# Fitting a nanobody to a phage terminase small subunit

How can a binder cover greasy helix surfaces while accommodating the charged side chains among them? That is the problem posed by this site on the P27 family phage terminase small subunit from Burkholderiales, where leucines and tyrosines sit beside lysines, arginines and aspartates. All structures and outcomes here are computed predictions, not laboratory measurements.

Target sequence, possibly a single domain: MKKSDPRPPAHLSAAAKKLWAKLLDDYALDDAAGQLLLQSACEAYDRLQEARRVLDKEGAVVKDRWGQAKPHPAAGIERDARSQMHSALRLMKLAPGDLGGD

Starting nanobody: DVQLVESGGGVVQPGGSLRLSCVASGYTYGIISMGWYRQAPGKEREKVAHILFDILTNYADSAKGRFTISRDESKNTVYLQMNSLRPEDTAAYYCRADDLGEDPDYWGQGTLVTVSS

A model of the two together, with the target as the first chain:
Amino acid sequence: MKKSDPRPPAHLSAAAKKLWAKLLDDYALDDAAGQLLLQSACEAYDRLQEARRVLDKEGAVVKDRWGQAKPHPAAGIERDARSQMHSALRLMKLAPGDLGGD
Amino acid sequence: DVQLVESGGGVVQPGGSLRLSCVASGYTYGIISMGWYRQAPGKEREKVAHILFDILTNYADSAKGRFTISRDESKNTVYLQMNSLRPEDTAAYYCRADDLGEDPDYWGQGTLVTVSS
């Protein structure tokens, strides 16, 4: 990532900041529309990885205080975050100017 | 602990086609991109193409319009469809996988592609 490149938002995780730099370097996303897509993808990546960590630690099925099994809420979060990340990445495939131009 | 195994190399005539495959095995959870590099005799290894997740593709200028990268995440497999092959495409082709952690990038053993009449 070059010094003149836009900085990643401070709230992104260290891993998401690396993803930001890799995407910016590879796909020339330095205009305002590109940066919004990049931020959206990186935020979704963070939510995805956090949901995965929770599921890895706690399992996809949890028990209430009566011992009845129920789906872990993080499973839905994982699915939604993955969908949001993929949507942002797919929009990056469009030519510059398709989303509002330079 | 990721292992990459390439296949699909061989000898073809100019104008021919080959499809390379690379299967990732082991703990692949953190891999965000896979791609293909090549090294011709006496030259440095160079990027041919990569795909981020299974969505964003990037091609070297020499590959644009002739090569297509794709990835099947369910099988942890990346493919390189090579069409309109030329003698200058002769090289060892290496699969690479990247993750965002501190682990080193992963490389396969290579598969030979020879384009000659």

Numbering runs sequentially along each chain rather than following an antibody scheme. Each variant makes one binder substitution in the incumbent, the best design so far, and is compared with it. Substitutions carry forward only where stated.

## 1. T57A

Problem: T57 in CDR2 makes a backbone hydrogen bond to target Y27. Claim: the T57A variant is predicted to bind better than the incumbent. Agree or disagree?

Solution: Disagree; predicted binding is about equal. Alanine only grazes target Y27, suggesting that the hydrogen bond contributes little.

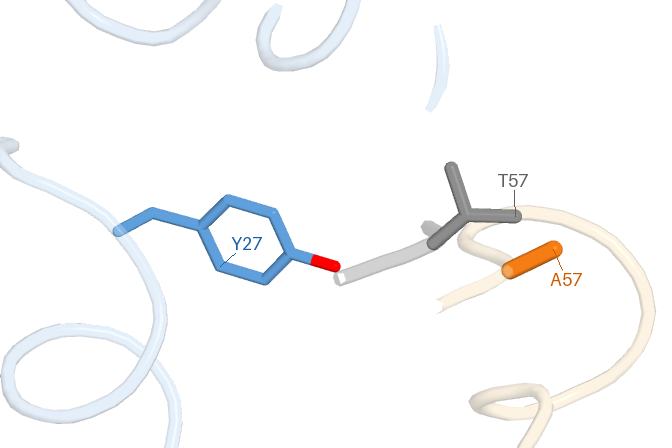
T57A beside target Y27, with the old side chain gray, the new one orange and target residues blue. Each close-up shows one of several predicted models, with close polar atoms joined by dashes; a bond that most other predictions lack is treated as absent in the text.

## 2. Y29R

Problem: Y29 in CDR1 packs against target R52 and hydrogen-bonds to it. Does Y29R strengthen predicted binding?

Solution: Yes, and the variant becomes the incumbent. Arginine still packs against R52, makes a backbone hydrogen bond to it and adds a salt bridge to target D56. That pairing probably outweighs the repulsion between the two arginines.

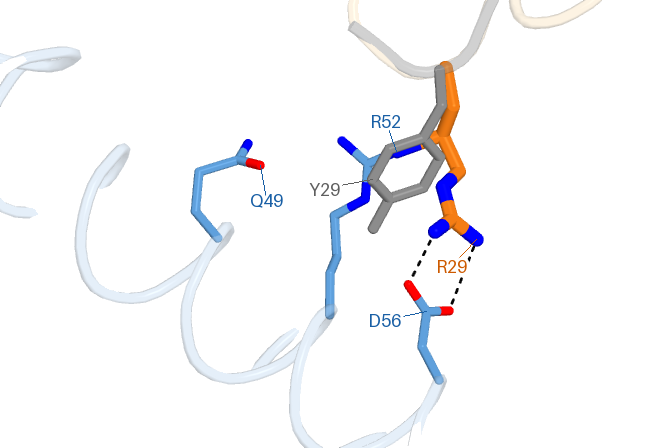
Y29R with target Q49, R52 and D56.

## 3. N58K

Problem: N58 in CDR2 brushes target D26 and Y27. Does predicted binding survive N58K intact?

Solution: Yes, it is essentially unchanged. Lysine hydrogen-bonds to the D26 backbone but forms no salt bridge, and the added bond appears to be worth little.

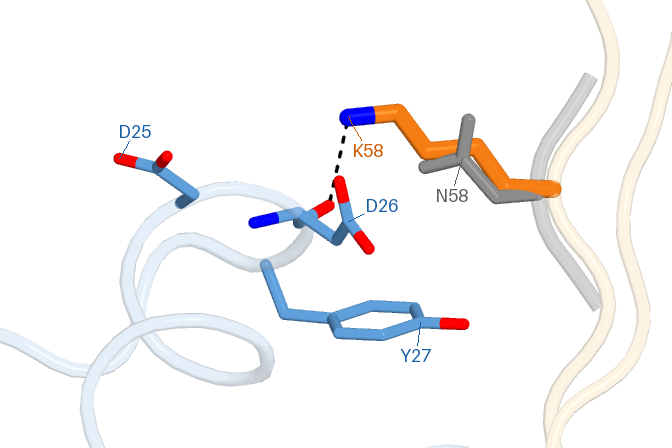
N58K with target D25, D26 and Y27.

## 4. D98Y

Problem: D98 in CDR3 forms a salt bridge with target K22. Does D98Y weaken or strengthen predicted binding?

Solution: It weakens it greatly. The variant has no reliably modelled placement, so its contacts cannot be read. The lost charge, the bulky ring or both could be responsible.

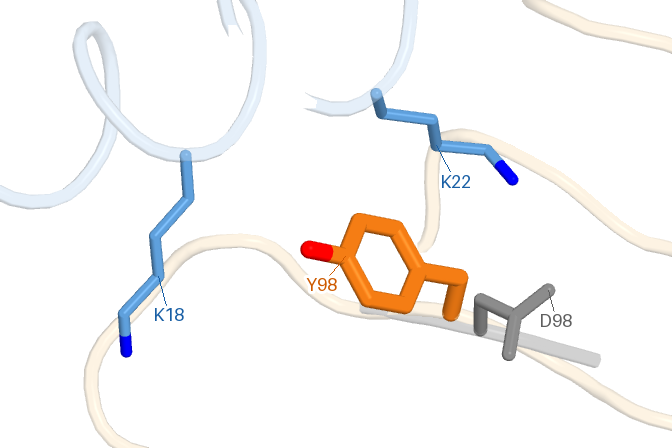
D98Y with target K18 and K22.

## 5. T57N

Problem: T57 in CDR2 has its backbone hydrogen bond to target Y27. Claim: T57N is predicted to improve on the incumbent. Agree or disagree?

Solution: Disagree; the two are predicted to bind about equally. Asparagine keeps the bond, which probably needs no particular polar side chain.

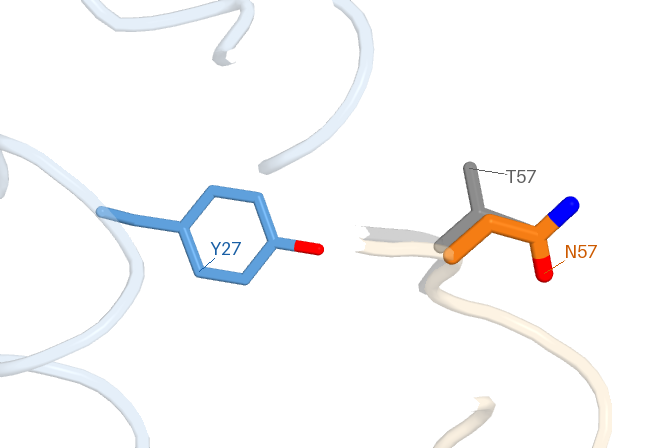
T57N with target Y27.

## 6. L100R

Problem: L100 in CDR3 packs against target A15, K18, L19 and Y45, with a backbone hydrogen bond to K18. Does L100R strengthen predicted binding?

Solution: No, it gets weaker. Arginine keeps A15 and Y45 and hydrogen-bonds to target Q49, but leaves K18 and L19 and approaches the positive target R52. A cation seems a poor match for this largely nonpolar patch.

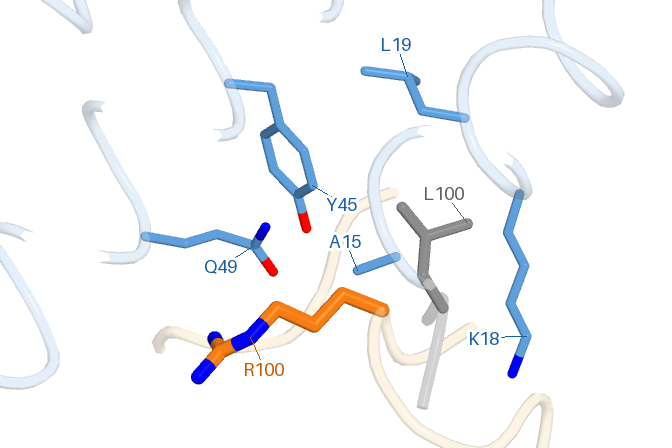
L100R with target A15, K18, L19, Y45 and Q49.

## 7. H50Y

Problem: H50 in CDR2 hydrogen-bonds to target D26. Does predicted binding survive H50Y intact?

Solution: Yes, it stays about level. Tyrosine keeps the bond and packs against target K22 and D26, while binder I32 loses its K22 contact. The gain and loss may cancel.

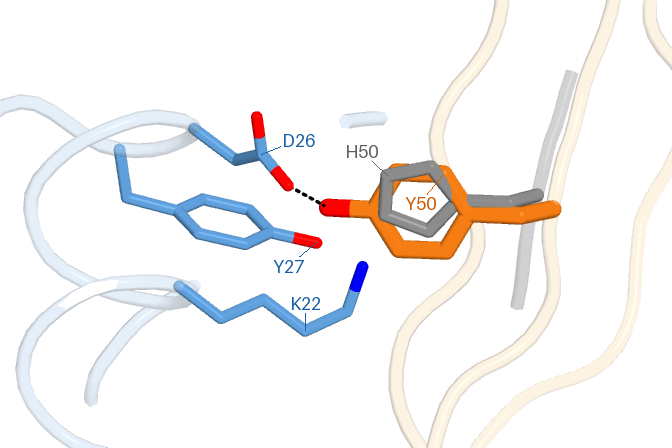
H50Y with target K22, D26 and Y27.

## 8. T57W

Problem: T57 in CDR2 meets target Y27 through a backbone hydrogen bond. Does the much larger T57W weaken or strengthen predicted binding?

Solution: Neither; it holds steady. Tryptophan rests against target G100 and the binder shifts. Framework K47 gains a salt bridge to target D26, while binder L100 loses its hydrogen bond to target K18. The bulk appears to be accommodated without net benefit.

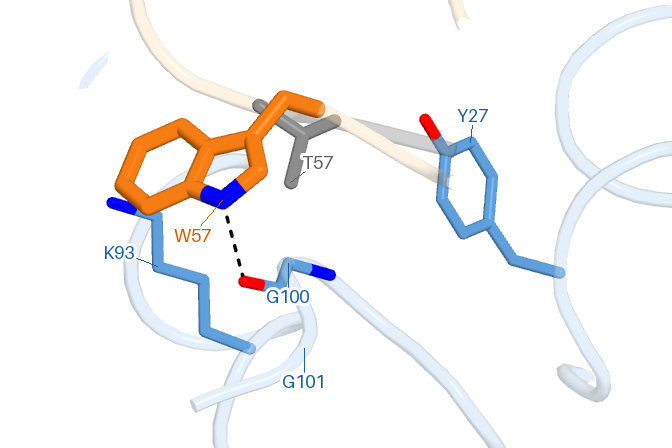
T57W with target Y27, K93, G100 and G101.

## 9. L100F

Problem: L100 in CDR3 contacts target A15, K18, L19 and Y45. Claim: the L100F variant is a better predicted binder than the incumbent. Agree or disagree?

Solution: Agree, and it becomes the incumbent. Phenylalanine keeps the backbone hydrogen bond to K18 and packs against target L19, K22 and Y45. Its broad ring probably covers these nonpolar surfaces, including the lysine's hydrocarbon stem, better than leucine does. In CDR1, binder Y27 also gains a hydrogen bond to target D56, and R29 a salt bridge to target E78.

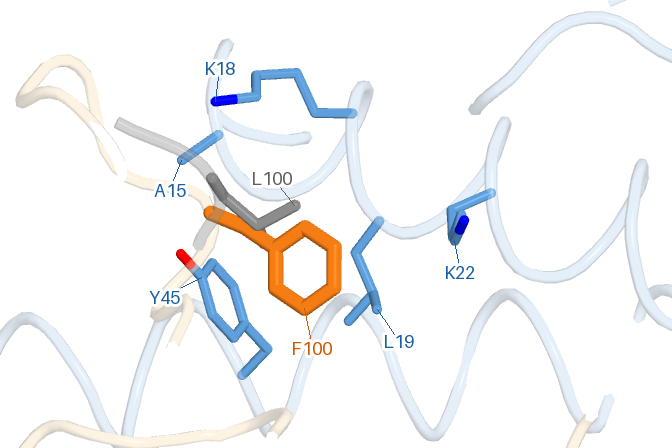
L100F with target A15, K18, L19, K22 and Y45.

## 10. I55L

Problem: I55 in CDR2 packs against target H86, L89 and R90 and makes a backbone hydrogen bond to K93. Does I55L strengthen predicted binding?

Solution: No, it becomes far weaker. Leucine keeps L89 and R90 but loses H86 and the K93 bond, and binder F53 also leaves H86. These isomers are similarly greasy, so the position of the branch probably matters.

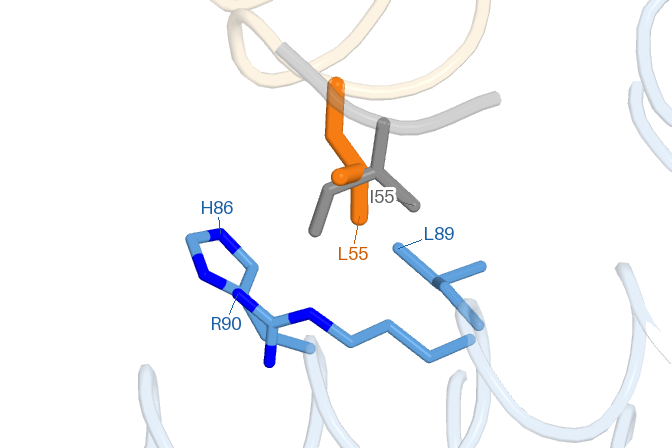
I55L with target H86, L89 and R90.

## 11. D99T

Problem: D99 in CDR3 makes a backbone hydrogen bond to target Y45. Does predicted binding survive D99T intact?

Solution: No, it weakens sharply. Threonine makes no lasting target contact, and neighboring F100 loses its backbone bond to target K18. Aspartate may help hold the loop in shape.

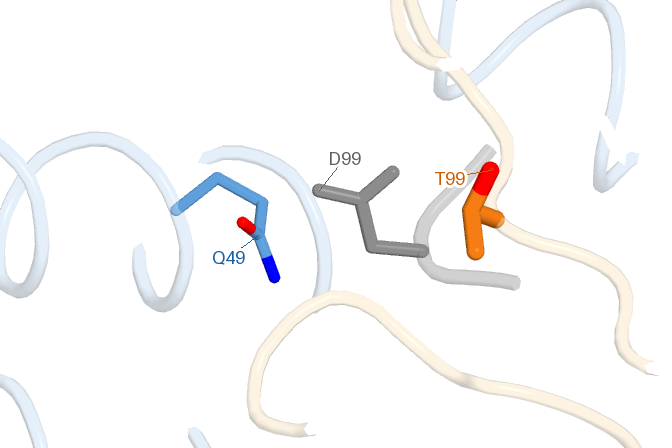
D99T with target Q49.

## 12. G101E

Problem: Binder G101 in CDR3 makes a backbone hydrogen bond to target K18. Does G101E weaken or strengthen predicted binding?

Solution: It weakens it. Glutamate packs against target Q49 and forms a salt bridge with target R53, but the K18 bond disappears, as does binder D99's bond to target Y45. Glycine's flexibility may matter more than a new ion pair.

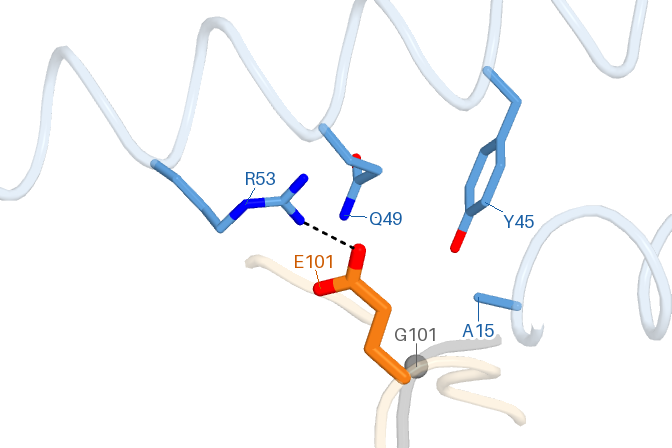
G101E with target A15, Y45, Q49 and R53.

## 13. T57A

Problem: The incumbent now carries Y29R and L100F, and T57 in CDR2 retains its backbone bond to target Y27. Claim: T57A improves this design's predicted binding. Agree or disagree?

Solution: Agree, and the variant becomes the incumbent. Alanine again hardly reaches target Y27, but binder F53 and framework E73 now engage target R82, and binder L56 packs against target L89. The benefit is probably indirect and dependent on the surrounding sequence, since the same substitution was neutral earlier.

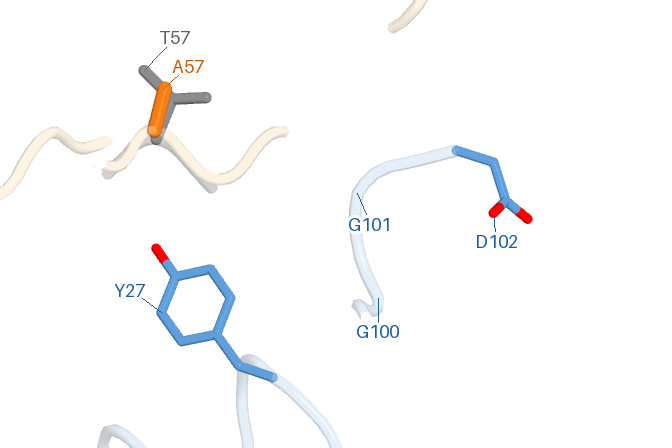
T57A with target Y27, G100, G101 and D102.

## 14. N58K

Problem: N58 in CDR2 now packs against target D26 and hydrogen-bonds to its backbone. Does N58K strengthen predicted binding here?

Solution: No, it stays about the same. Lysine keeps both contacts and adds packing against target Y27, while binder R29 loses its backbone bond to target R52. Again, the positive charge seems to add little.

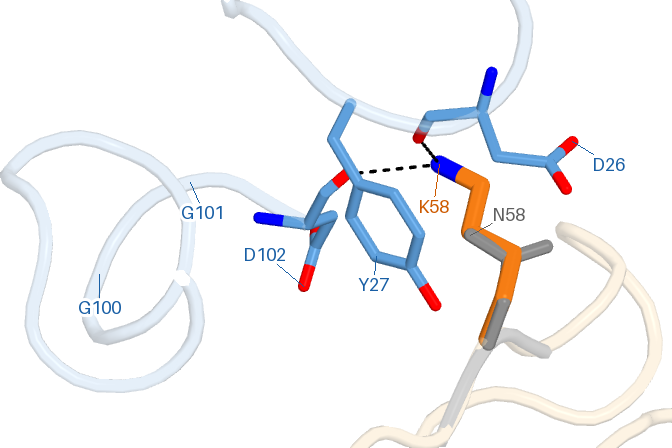
N58K with target D26, Y27, G100, G101 and D102.

## 15. D105E

Problem: D105 in CDR3 has no persistent contact with the target. Does predicted binding survive D105E intact?

Solution: Yes, with little change. Glutamate keeps the charge and likewise stays clear of the target, which probably explains the tolerance. Binder E73 loses its salt bridge to target R82 without evident cost.

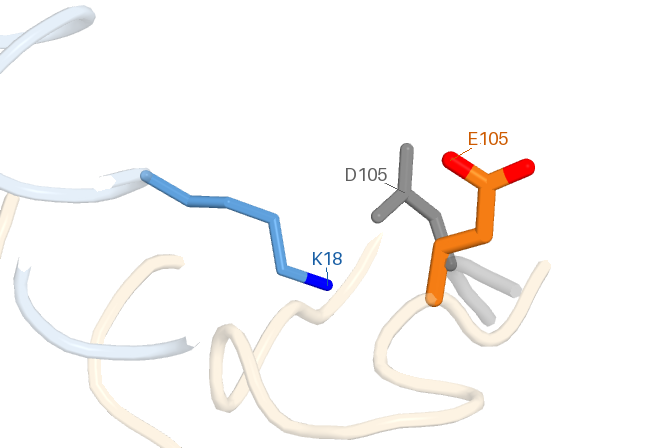
D105E with target K18.

## 16. I32T

Problem: I32 in CDR1 packs against target Y45. Does I32T weaken or strengthen predicted binding?

Solution: It weakens it greatly. Threonine only skims target Y45 and R52, and binder H50 and N58 lose their hydrogen bonds to target D26. A smaller, more polar side chain probably covers the aromatic ring poorly.

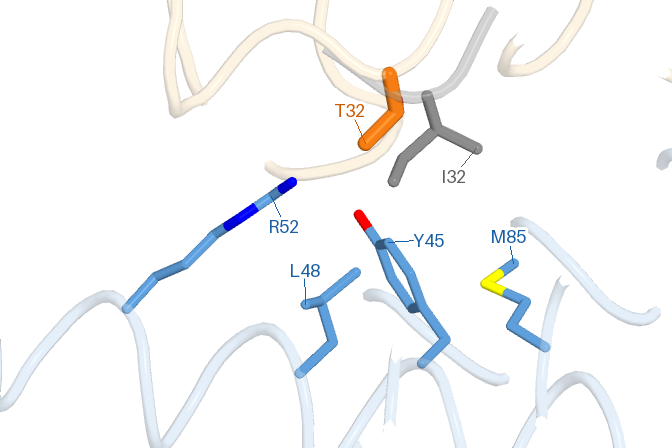
I32T with target Y45, L48, R52 and M85.

## 17. F100Y

Problem: F100 in CDR3 packs against target K18, L19, K22 and Y45. Claim: F100Y is predicted to bind better than the incumbent. Agree or disagree?

Solution: Disagree; the prediction is about equal. Tyrosine touches the same residues, suggesting that the ring does the work and the hydroxyl is merely tolerated.

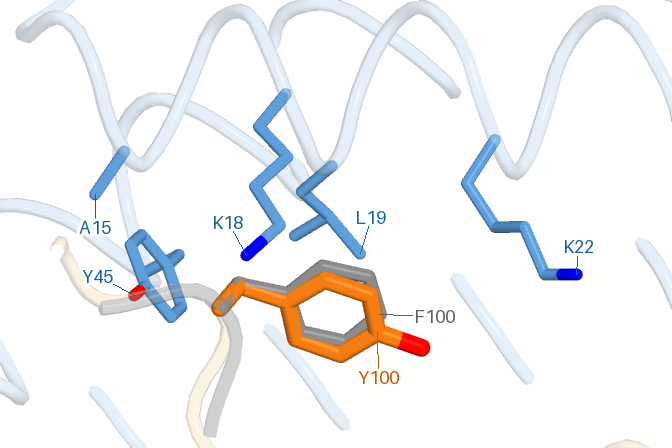
F100Y with target A15, K18, L19, K22 and Y45.

## 18. I32Q

Problem: I32 in CDR1 lies against target Y45. Does I32Q strengthen predicted binding?

Solution: No, it falls steeply. Glutamine still packs against Y45, so that contact alone does not explain the result. Binder Y27 loses hold of target D56, and binder L52 of target L89. Together with threonine, this suggests that the position needs nonpolar bulk.

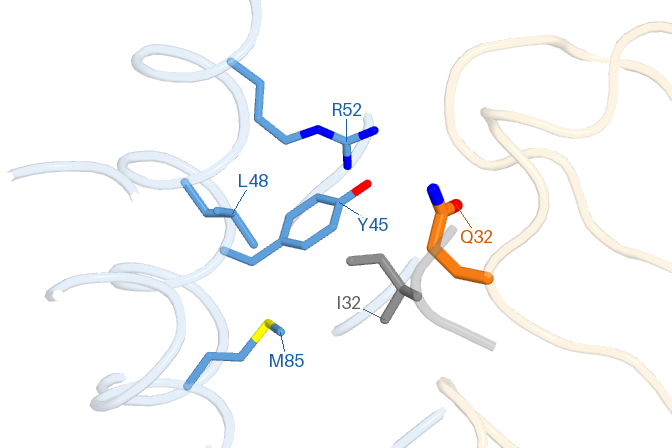
I32Q with target Y45, L48, R52 and M85.

## 19. I55K

Problem: I55 in CDR2 lies across target H86, L89 and R90, with a backbone bond to K93. Does predicted binding survive I55K intact?

Solution: No, it is far weaker. Lysine retains only H86. Like leucine, it probably fails to reproduce isoleucine's fit, and its charge may also be unwelcome near R90 and K93.

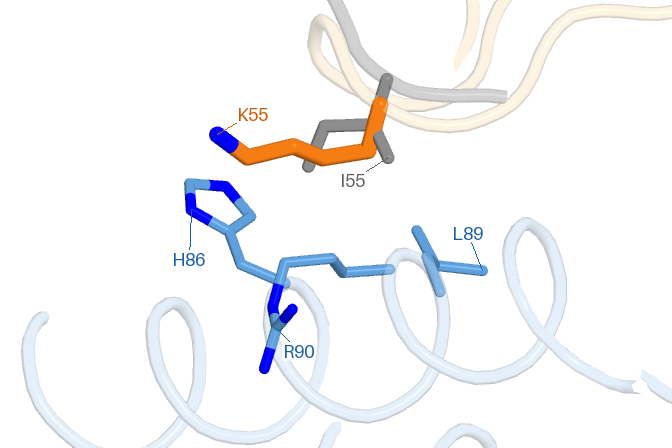
I55K with target H86, L89 and R90.

## What this target wants

The best design combines Y29R, L100F and T57A. It has a confidently modelled interface and is predicted to bind far better than the start.

Final sequence: DVQLVESGGGVVQPGGSLRLSCVASGYTRGIISMGWYRQAPGKEREKVAHILFDILANYADSAKGRFTISRDESKNTVYLQMNSLRPEDTAAYYCRADDFGEDPDYWGQGTLVTVSS

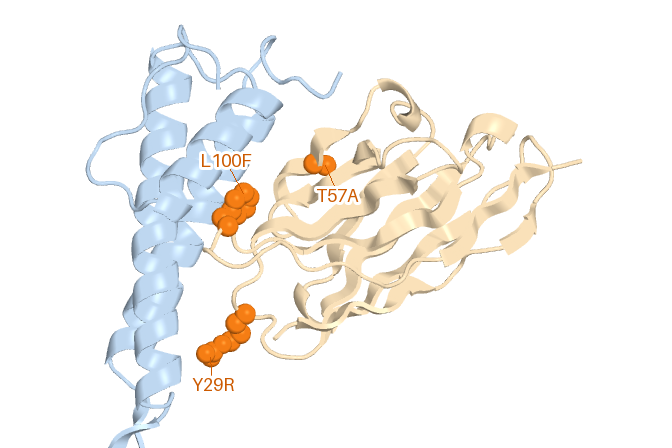
The final complex, with the target pale blue, the binder pale orange and side chains that differ from the start as orange spheres.

The predictions favor closely fitted nonpolar side chains: an aromatic ring at binder position 100 against target K18, L19, K22 and Y45, isoleucine at 32 against Y45, and isoleucine at 55 across target H86, L89 and R90. Binder L52, F53 and L56 complete the packing around target L89, though they are untested.

Among polar contacts, the predictions favor arginine at binder position 29, paired with target D56, and histidine or tyrosine at 50, bonded to target D26. They also favor keeping binder D98, D99 and G101, perhaps for loop shape, since D98's salt bridge is absent from the final model. Binder positions 57, 58 and 105 tolerate the substitutions tried, with alanine at 57 helping only in the later design.

The changes to avoid, on these predictions, are polar residues at binder position 32, arginine at 100, even a conservative swap at 55, and a new salt bridge bought at the expense of CDR3's backbone contacts.